# Reading the interface between a minibinder and a DUF1795 domain-containing protein

The target is a DUF1795 domain-containing protein, possibly represented here by just one domain.

Target sequence: MVRFLLSLVPVLFCSTLLQAQAWQQFGVRQFGFTFDVPPGFVLAQRSDQGAAFQGENDAFLAVWGARLGNASFPAEIEHRMIEDEKVGWKLTYRRVTPRWASYSGIRNGQIRYVRAIAICNDRAALFTINYSRSEKVPYDPVVVRMVRSLKVEGC

The site spans several strands, which offer aromatic and small side chains, and an adjoining helical surface rich in charged residues.

Starting minibinder: QKFSRSPMDLFFQALANYPNIPAKTIKKLTAKAKKLAAKSGEEDEELAFARFFKKLIEEEAERLAQ

The binder's opening loop lays F3 and R5 against the helical surface. Its first helix brings D9 and F12 to target W64, and P19, in the next loop, rests on target F60. Throughout, target residues are labelled as such, and all others belong to the binder.

The structures are computed, and every effect on binding is an estimate that no experiment has checked. Each mutant is made from and compared with the working design, the best sequence so far.

## S4E and L15F

Problem: Is the mutant carrying S4E and L15F worse at binding than the starting design?

Solution: Yes, it is predicted to be worse. Loop position 4 loses its faint contact with target R67 and G69. In the first helix, F15 settles against target A52 and F60, which leucine only grazes. Closer packing evidently guarantees no gain, though this pair alone cannot tell us which substitution is responsible.

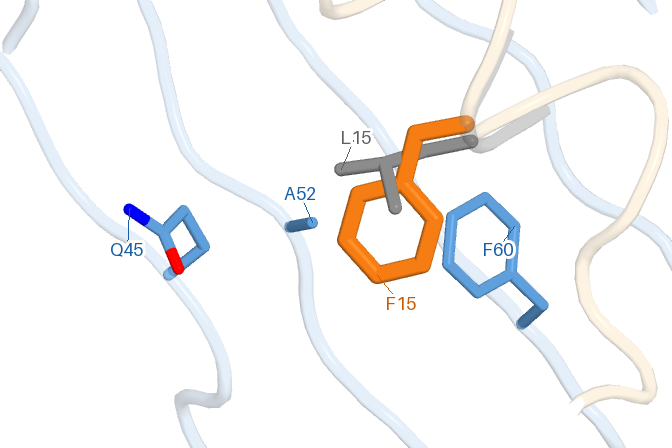
L15F near target Q45, A52 and F60, with the old side chain gray, the new one orange and target residues blue. In every panel, a dashed line is a polar contact in that particular model; the text counts only contacts that most of the models share.

## S4E

Problem: Does S4E alone reduce the binder's affinity for the target?

Solution: No, it raises the predicted affinity. E4 only brushes target R67, but their opposite charges may attract. Elsewhere, D9 and Q13 gain packing against target W64, and P19 gains a backbone hydrogen bond to target Q54. This implicates L15F in the previous loss. S4E enters the working design.

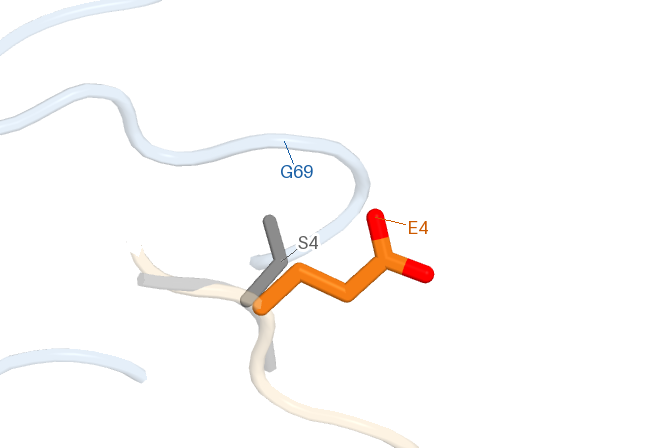
S4E beside target G69.

## A14S

Problem: If the working design acquires A14S, which way does binding move?

Solution: Probably nowhere; the prediction stays flat. Neither side chain at this first-helix position holds a target contact, so the added hydroxyl has no evident partner there. A14 stays.

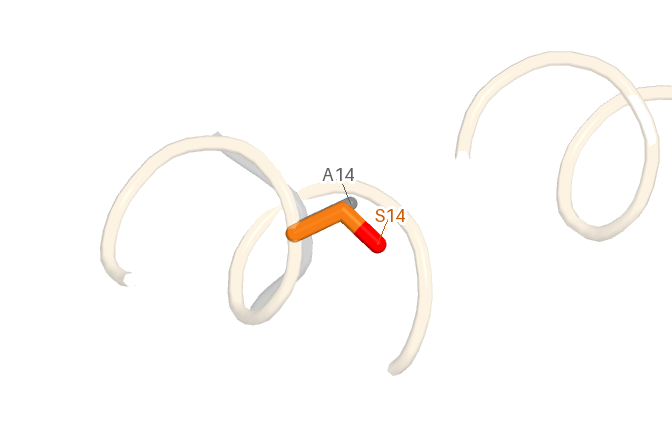
A14S, with no target residue near enough to draw.

## R5K

Problem: How does R5K change the interaction with the target?

Solution: It is expected to weaken it. R5 forms salt bridges with target E76 and E83 while lying against target R80. Lysine keeps the bridge to target E83 but loses the other bridge and the packing, and still sits near the like charge. Arginine's broad, flat guanidinium group seems to supply more than charge alone.

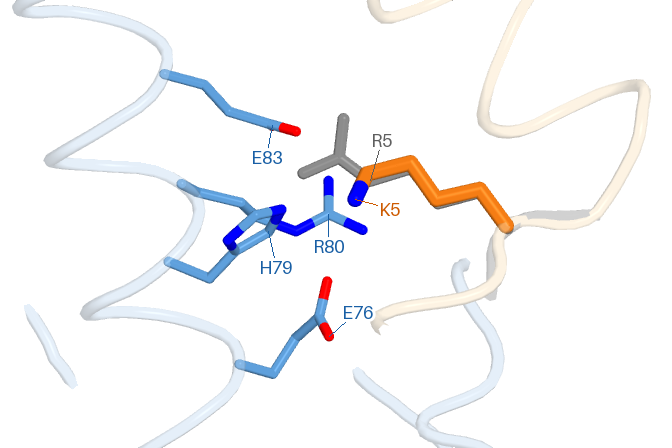
R5K among target E76, H79, R80 and E83.

## F3W and N17G

Problem: True or false: with F3W and N17G, the mutant binds less tightly than the working design.

Solution: True, and the predicted loss is large. F3 nestles among target A71, A75, E76 and H79, whereas the bulkier tryptophan retains only target E76. Position 17 remains in marginal contact, but glycine may loosen the first helix. Either substitution could contribute.

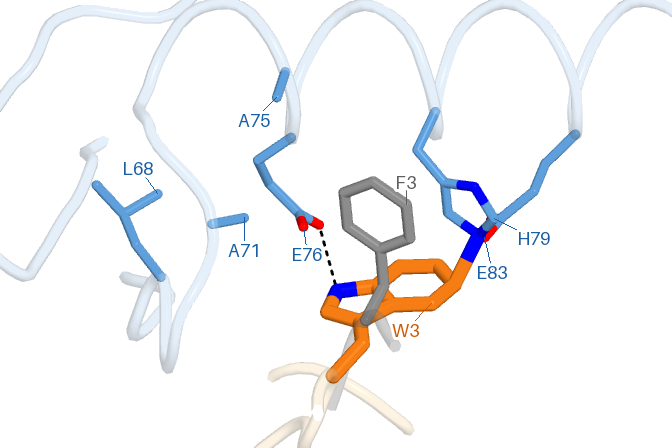
F3W near target A71, A75, E76 and H79.

## R5Y

Problem: Is the R5Y mutant a poorer binder than the working design?

Solution: Yes, it is modelled as poorer. Tyrosine gives up the salt bridges to target E76 and E83 and finds no lasting contact in return. A neutral ring appears ill suited to this acidic pair.

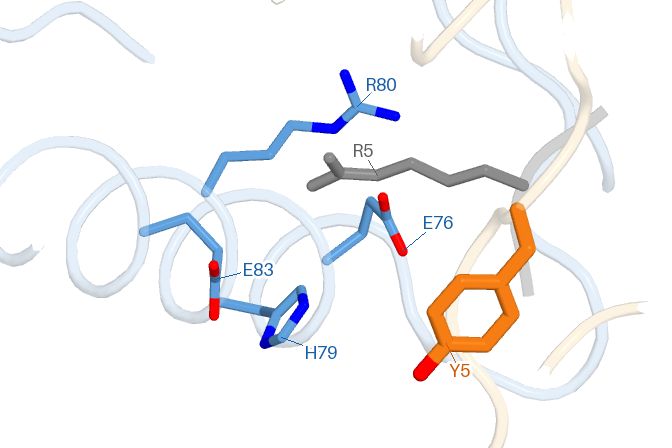
R5Y with target E76, H79, R80 and E83.

## N20Y

Problem: Does N20Y lower affinity for the target?

Solution: No, computed affinity is about the same. Loop residue N20 rests against target D58, and tyrosine lets that contact go, suggesting that it contributes little. The working design keeps N20.

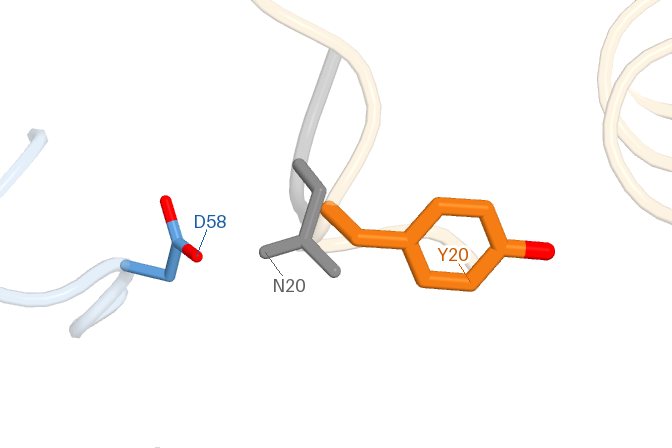
N20Y beside target D58.

## F3Y and R5Y

Problem: Suppose the working design takes on F3Y and R5Y. Where does binding go?

Solution: Sharply downward, by prediction. Y3 loses the contacts of phenylalanine, while Y5 trades its salt bridges for packing and a hydrogen bond with target H79. The loss exceeds that of R5Y alone, so a hydroxyl at position 3 probably adds a penalty in this setting.

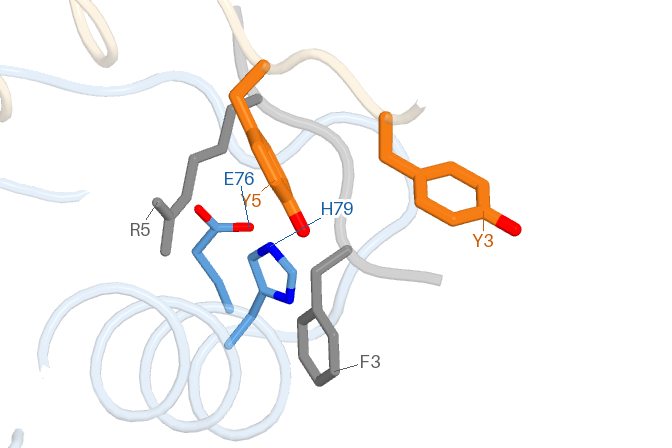
F3Y and R5Y near target E76 and H79, with the old binder laid onto the new pose.

## Q13M

Problem: What does Q13M do to the interaction?

Solution: It weakens it in the model. Q13, in the first helix, leans on target W64, which methionine only skims. D9 also loses its packing against target W64 and A66. Polar glutamine may better suit this border between an aromatic ring and charged residues.

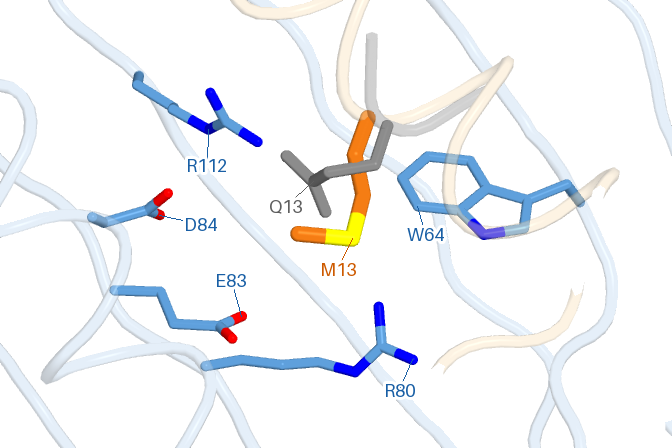
Q13M near target W64, R80, E83 and D84.

## Q1S and D9N

Problem: True or false: Q1S with D9N loosens binding.

Solution: True; predicted binding is weaker. N9 preserves the hydrogen bond to target W64 and adds one to target E76, but cannot form aspartate's salt bridge with target R80. S1 loses only glancing contacts. The pose shifts, and F3 sheds much of its packing. The missing charge is a plausible cause, though it is not tested separately.

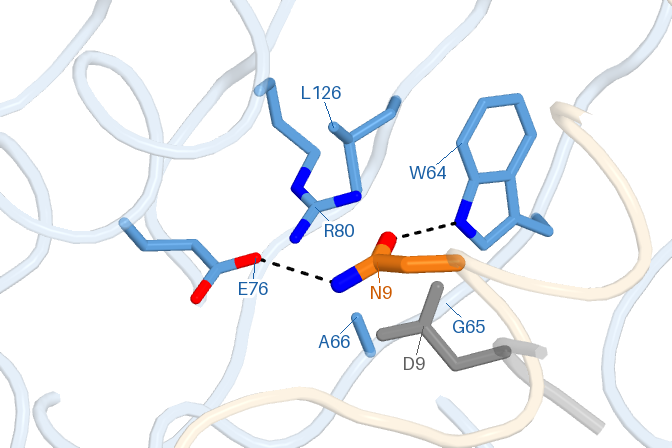
D9N among target W64, A66, E76 and R80.

## R5E and A23L

Problem: Does the mutant with R5E and A23L bind worse than the working design?

Solution: Yes, it is predicted to be far worse. The binder cannot be placed reliably, so there are no new contacts to interpret. E5 would plausibly repel target E76 and E83, arginine's former partners. A23, in the second helix, originally grazes target A44 and Q45, and enlarging it could also matter.

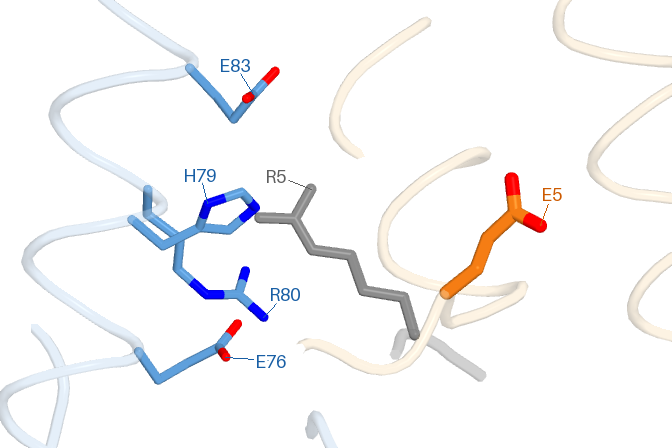
R5E with target E76, H79, R80 and E83.

## I26V and E58K

Problem: Do I26V and E58K together reduce affinity?

Solution: No, they raise the computed affinity. In the second helix, V26 sits against target Q45 just as isoleucine does. Position 58, in the third helix, has no persistent target contact with either charge. The contacts do not explain the gain. Both substitutions join the working design.

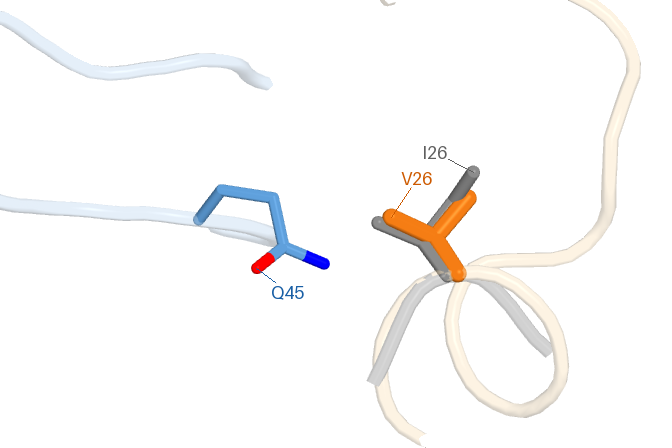
I26V beside target Q45.

## S6D

Problem: If we add S6D, in which direction does binding move?

Solution: It is expected to stay level. Loop residue S6 hardly reaches target Q49, while aspartate hydrogen-bonds to it and forms a salt bridge with target R67. However, F3 lifts away from target A71, A75 and E76, perhaps cancelling the benefit. S6 stays.

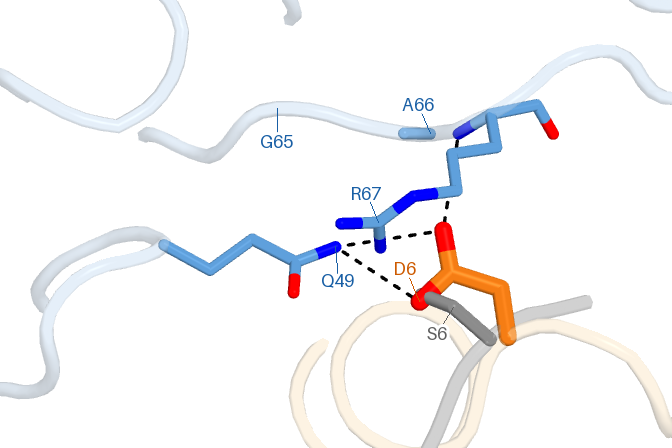
S6D near target Q49 and R67.

## Q1F and R5D

Problem: How do Q1F and R5D alter the interaction?

Solution: They greatly weaken the modelled interaction. D5 loses all of arginine's steady contacts, and F1 offers only a light touch on target A71 and H79. An acid facing target E76 and E83 is again a likely culprit, although again it comes with a second substitution.

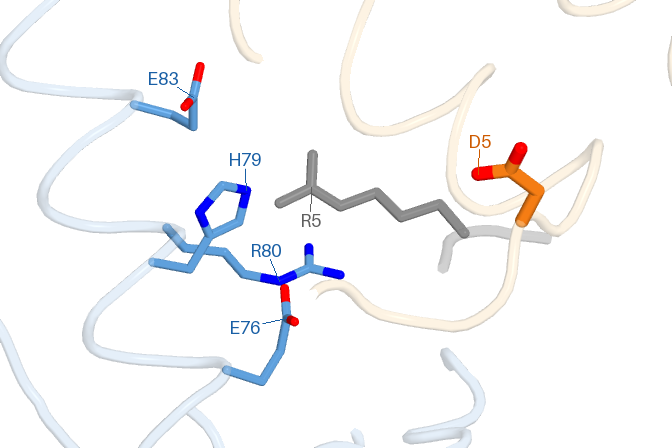
R5D among target E76, H79, R80 and E83.

## N20K

Problem: True or false: the N20K mutant binds less tightly than the working design.

Solution: True, according to the prediction. Lysine lies against target D58, which N20 now only brushes, and that looks attractive. Yet no salt bridge appears, and Q13 loses its packing on target W64, which may outweigh the local gain.

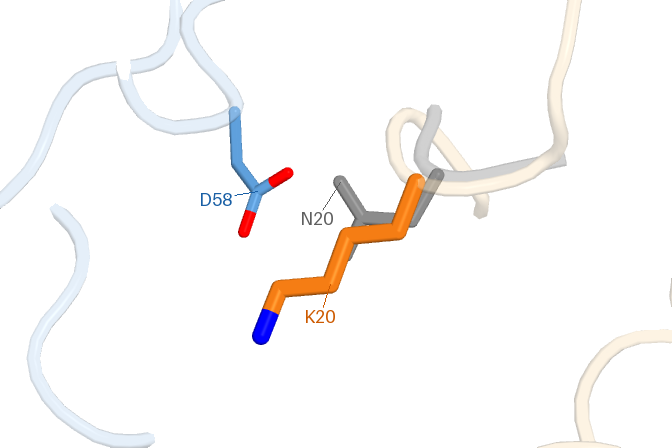
N20K beside target D58.

## F3I and R5Y

Problem: Is binding worse with F3I and R5Y?

Solution: Yes, much worse in the model. I3 reaches target E76 and H79 but misses target A71 and A75. Y5 lies against target R80 without salt bridges. Both losses may count, but R5Y alone appears only on an earlier working design, so we cannot cleanly separate them.

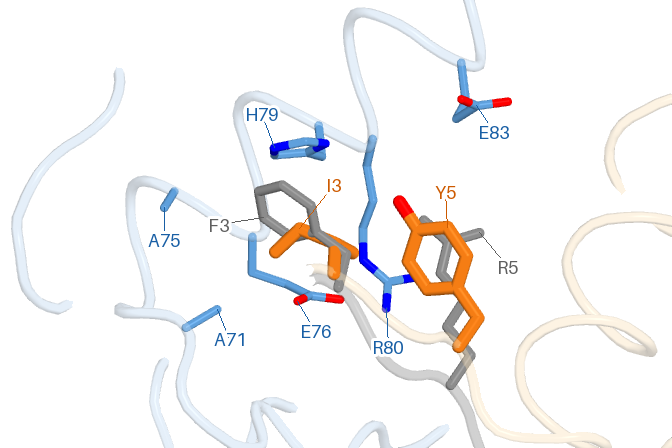
F3I and R5Y near target A71, A75, E76, H79, R80 and E83.

## N20H

Problem: Does N20H cost the binder affinity?

Solution: No, predicted affinity is essentially unchanged. Histidine gives up only a faint contact with target D58, consistent with the tolerance for tyrosine here. N20 is retained.

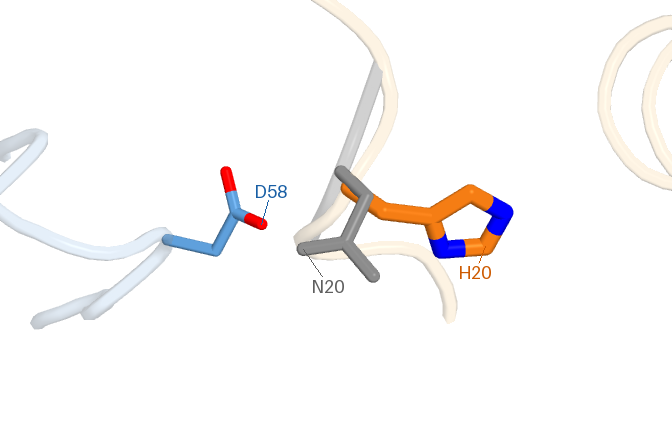
N20H beside target D58.

## N17D and T30I

Problem: Imagine the working design with N17D and T30I. Which way does binding shift?

Solution: Upward, the model suggests. N17 scarcely meets target R112, whereas D17 forms a salt bridge with it, despite the nearby negative charge of target D84. Position 30, in the second helix, grazes target Q45 before and after. The bridge is an appealing explanation, but neither substitution is isolated. Both are carried forward.

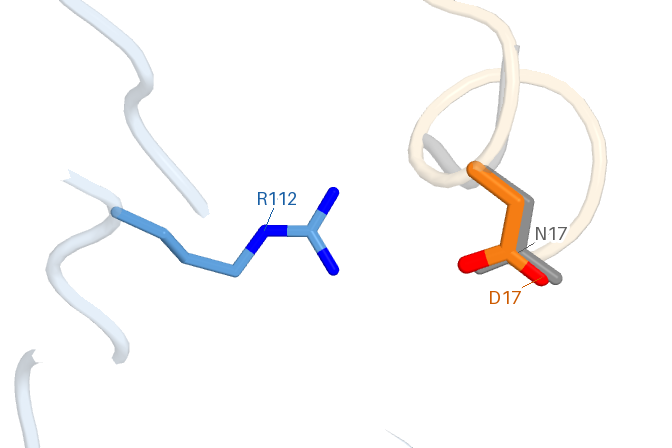
N17D beside target R112.

## A16L and I30V

Problem: How do A16L and I30V affect the interaction?

Solution: They are predicted to weaken it greatly. L16, in the first helix, presses against target F60, A62, W64 and T128, but loses alanine's backbone hydrogen bond to target R112. P19 also loses its bond to target Q54, while position 30 still skims target Q45. Leucine may wedge the surfaces apart, though a contribution from I30V cannot be excluded.

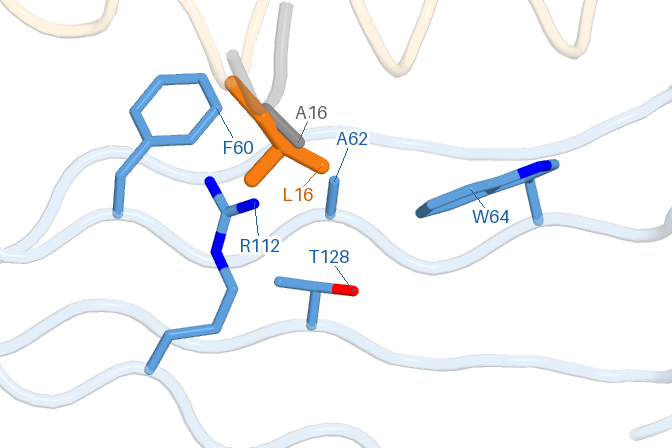
A16L among target F60, A62, W64, R112 and T128.

## What this target wants from a binder

The best design carries S4E, N17D, I26V, T30I and E58K. It is predicted to bind far better than the start, with a confidently modelled interface.

Final sequence: QKFERSPMDLFFQALADYPNIPAKTVKKLIAKAKKLAAKSGEEDEELAFARFFKKLIKEEAERLAQ

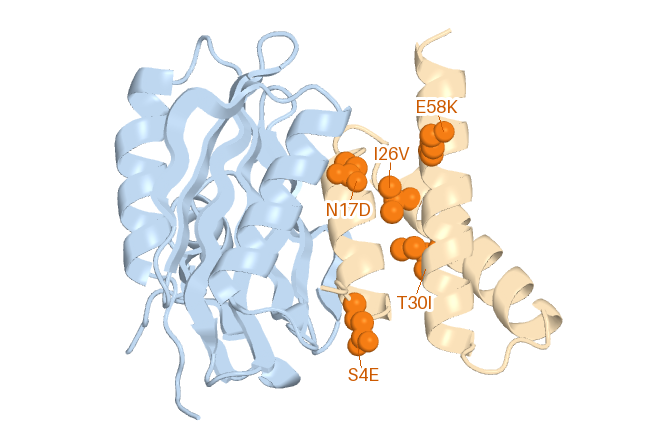
The final complex, with the target pale blue, the binder pale orange and side chains that differ from the start as orange spheres.

In the opening loop, the predictions favor phenylalanine at position 3 against the target's helical surface, glutamate at 4 and arginine at 5. That arginine bridges to target E76 in the final design, and to target E83 as well in earlier ones. Even lysine falls short there.

In the first helix, they favor D9 paired with target R80, polar Q13 against target W64, a small residue at 16 and an acid at 17 facing target R112. The evidence for positions 3, 9, 16 and 17 comes from paired substitutions. M8, F12 and P19 also supply packing but are never varied.

The predictions argue against replacing F3 or R5, especially with an acid at 5, and against extra bulk at 15 or 16, methionine at 13 or lysine at 20. A new contact should always be weighed against what it displaces elsewhere in the interface.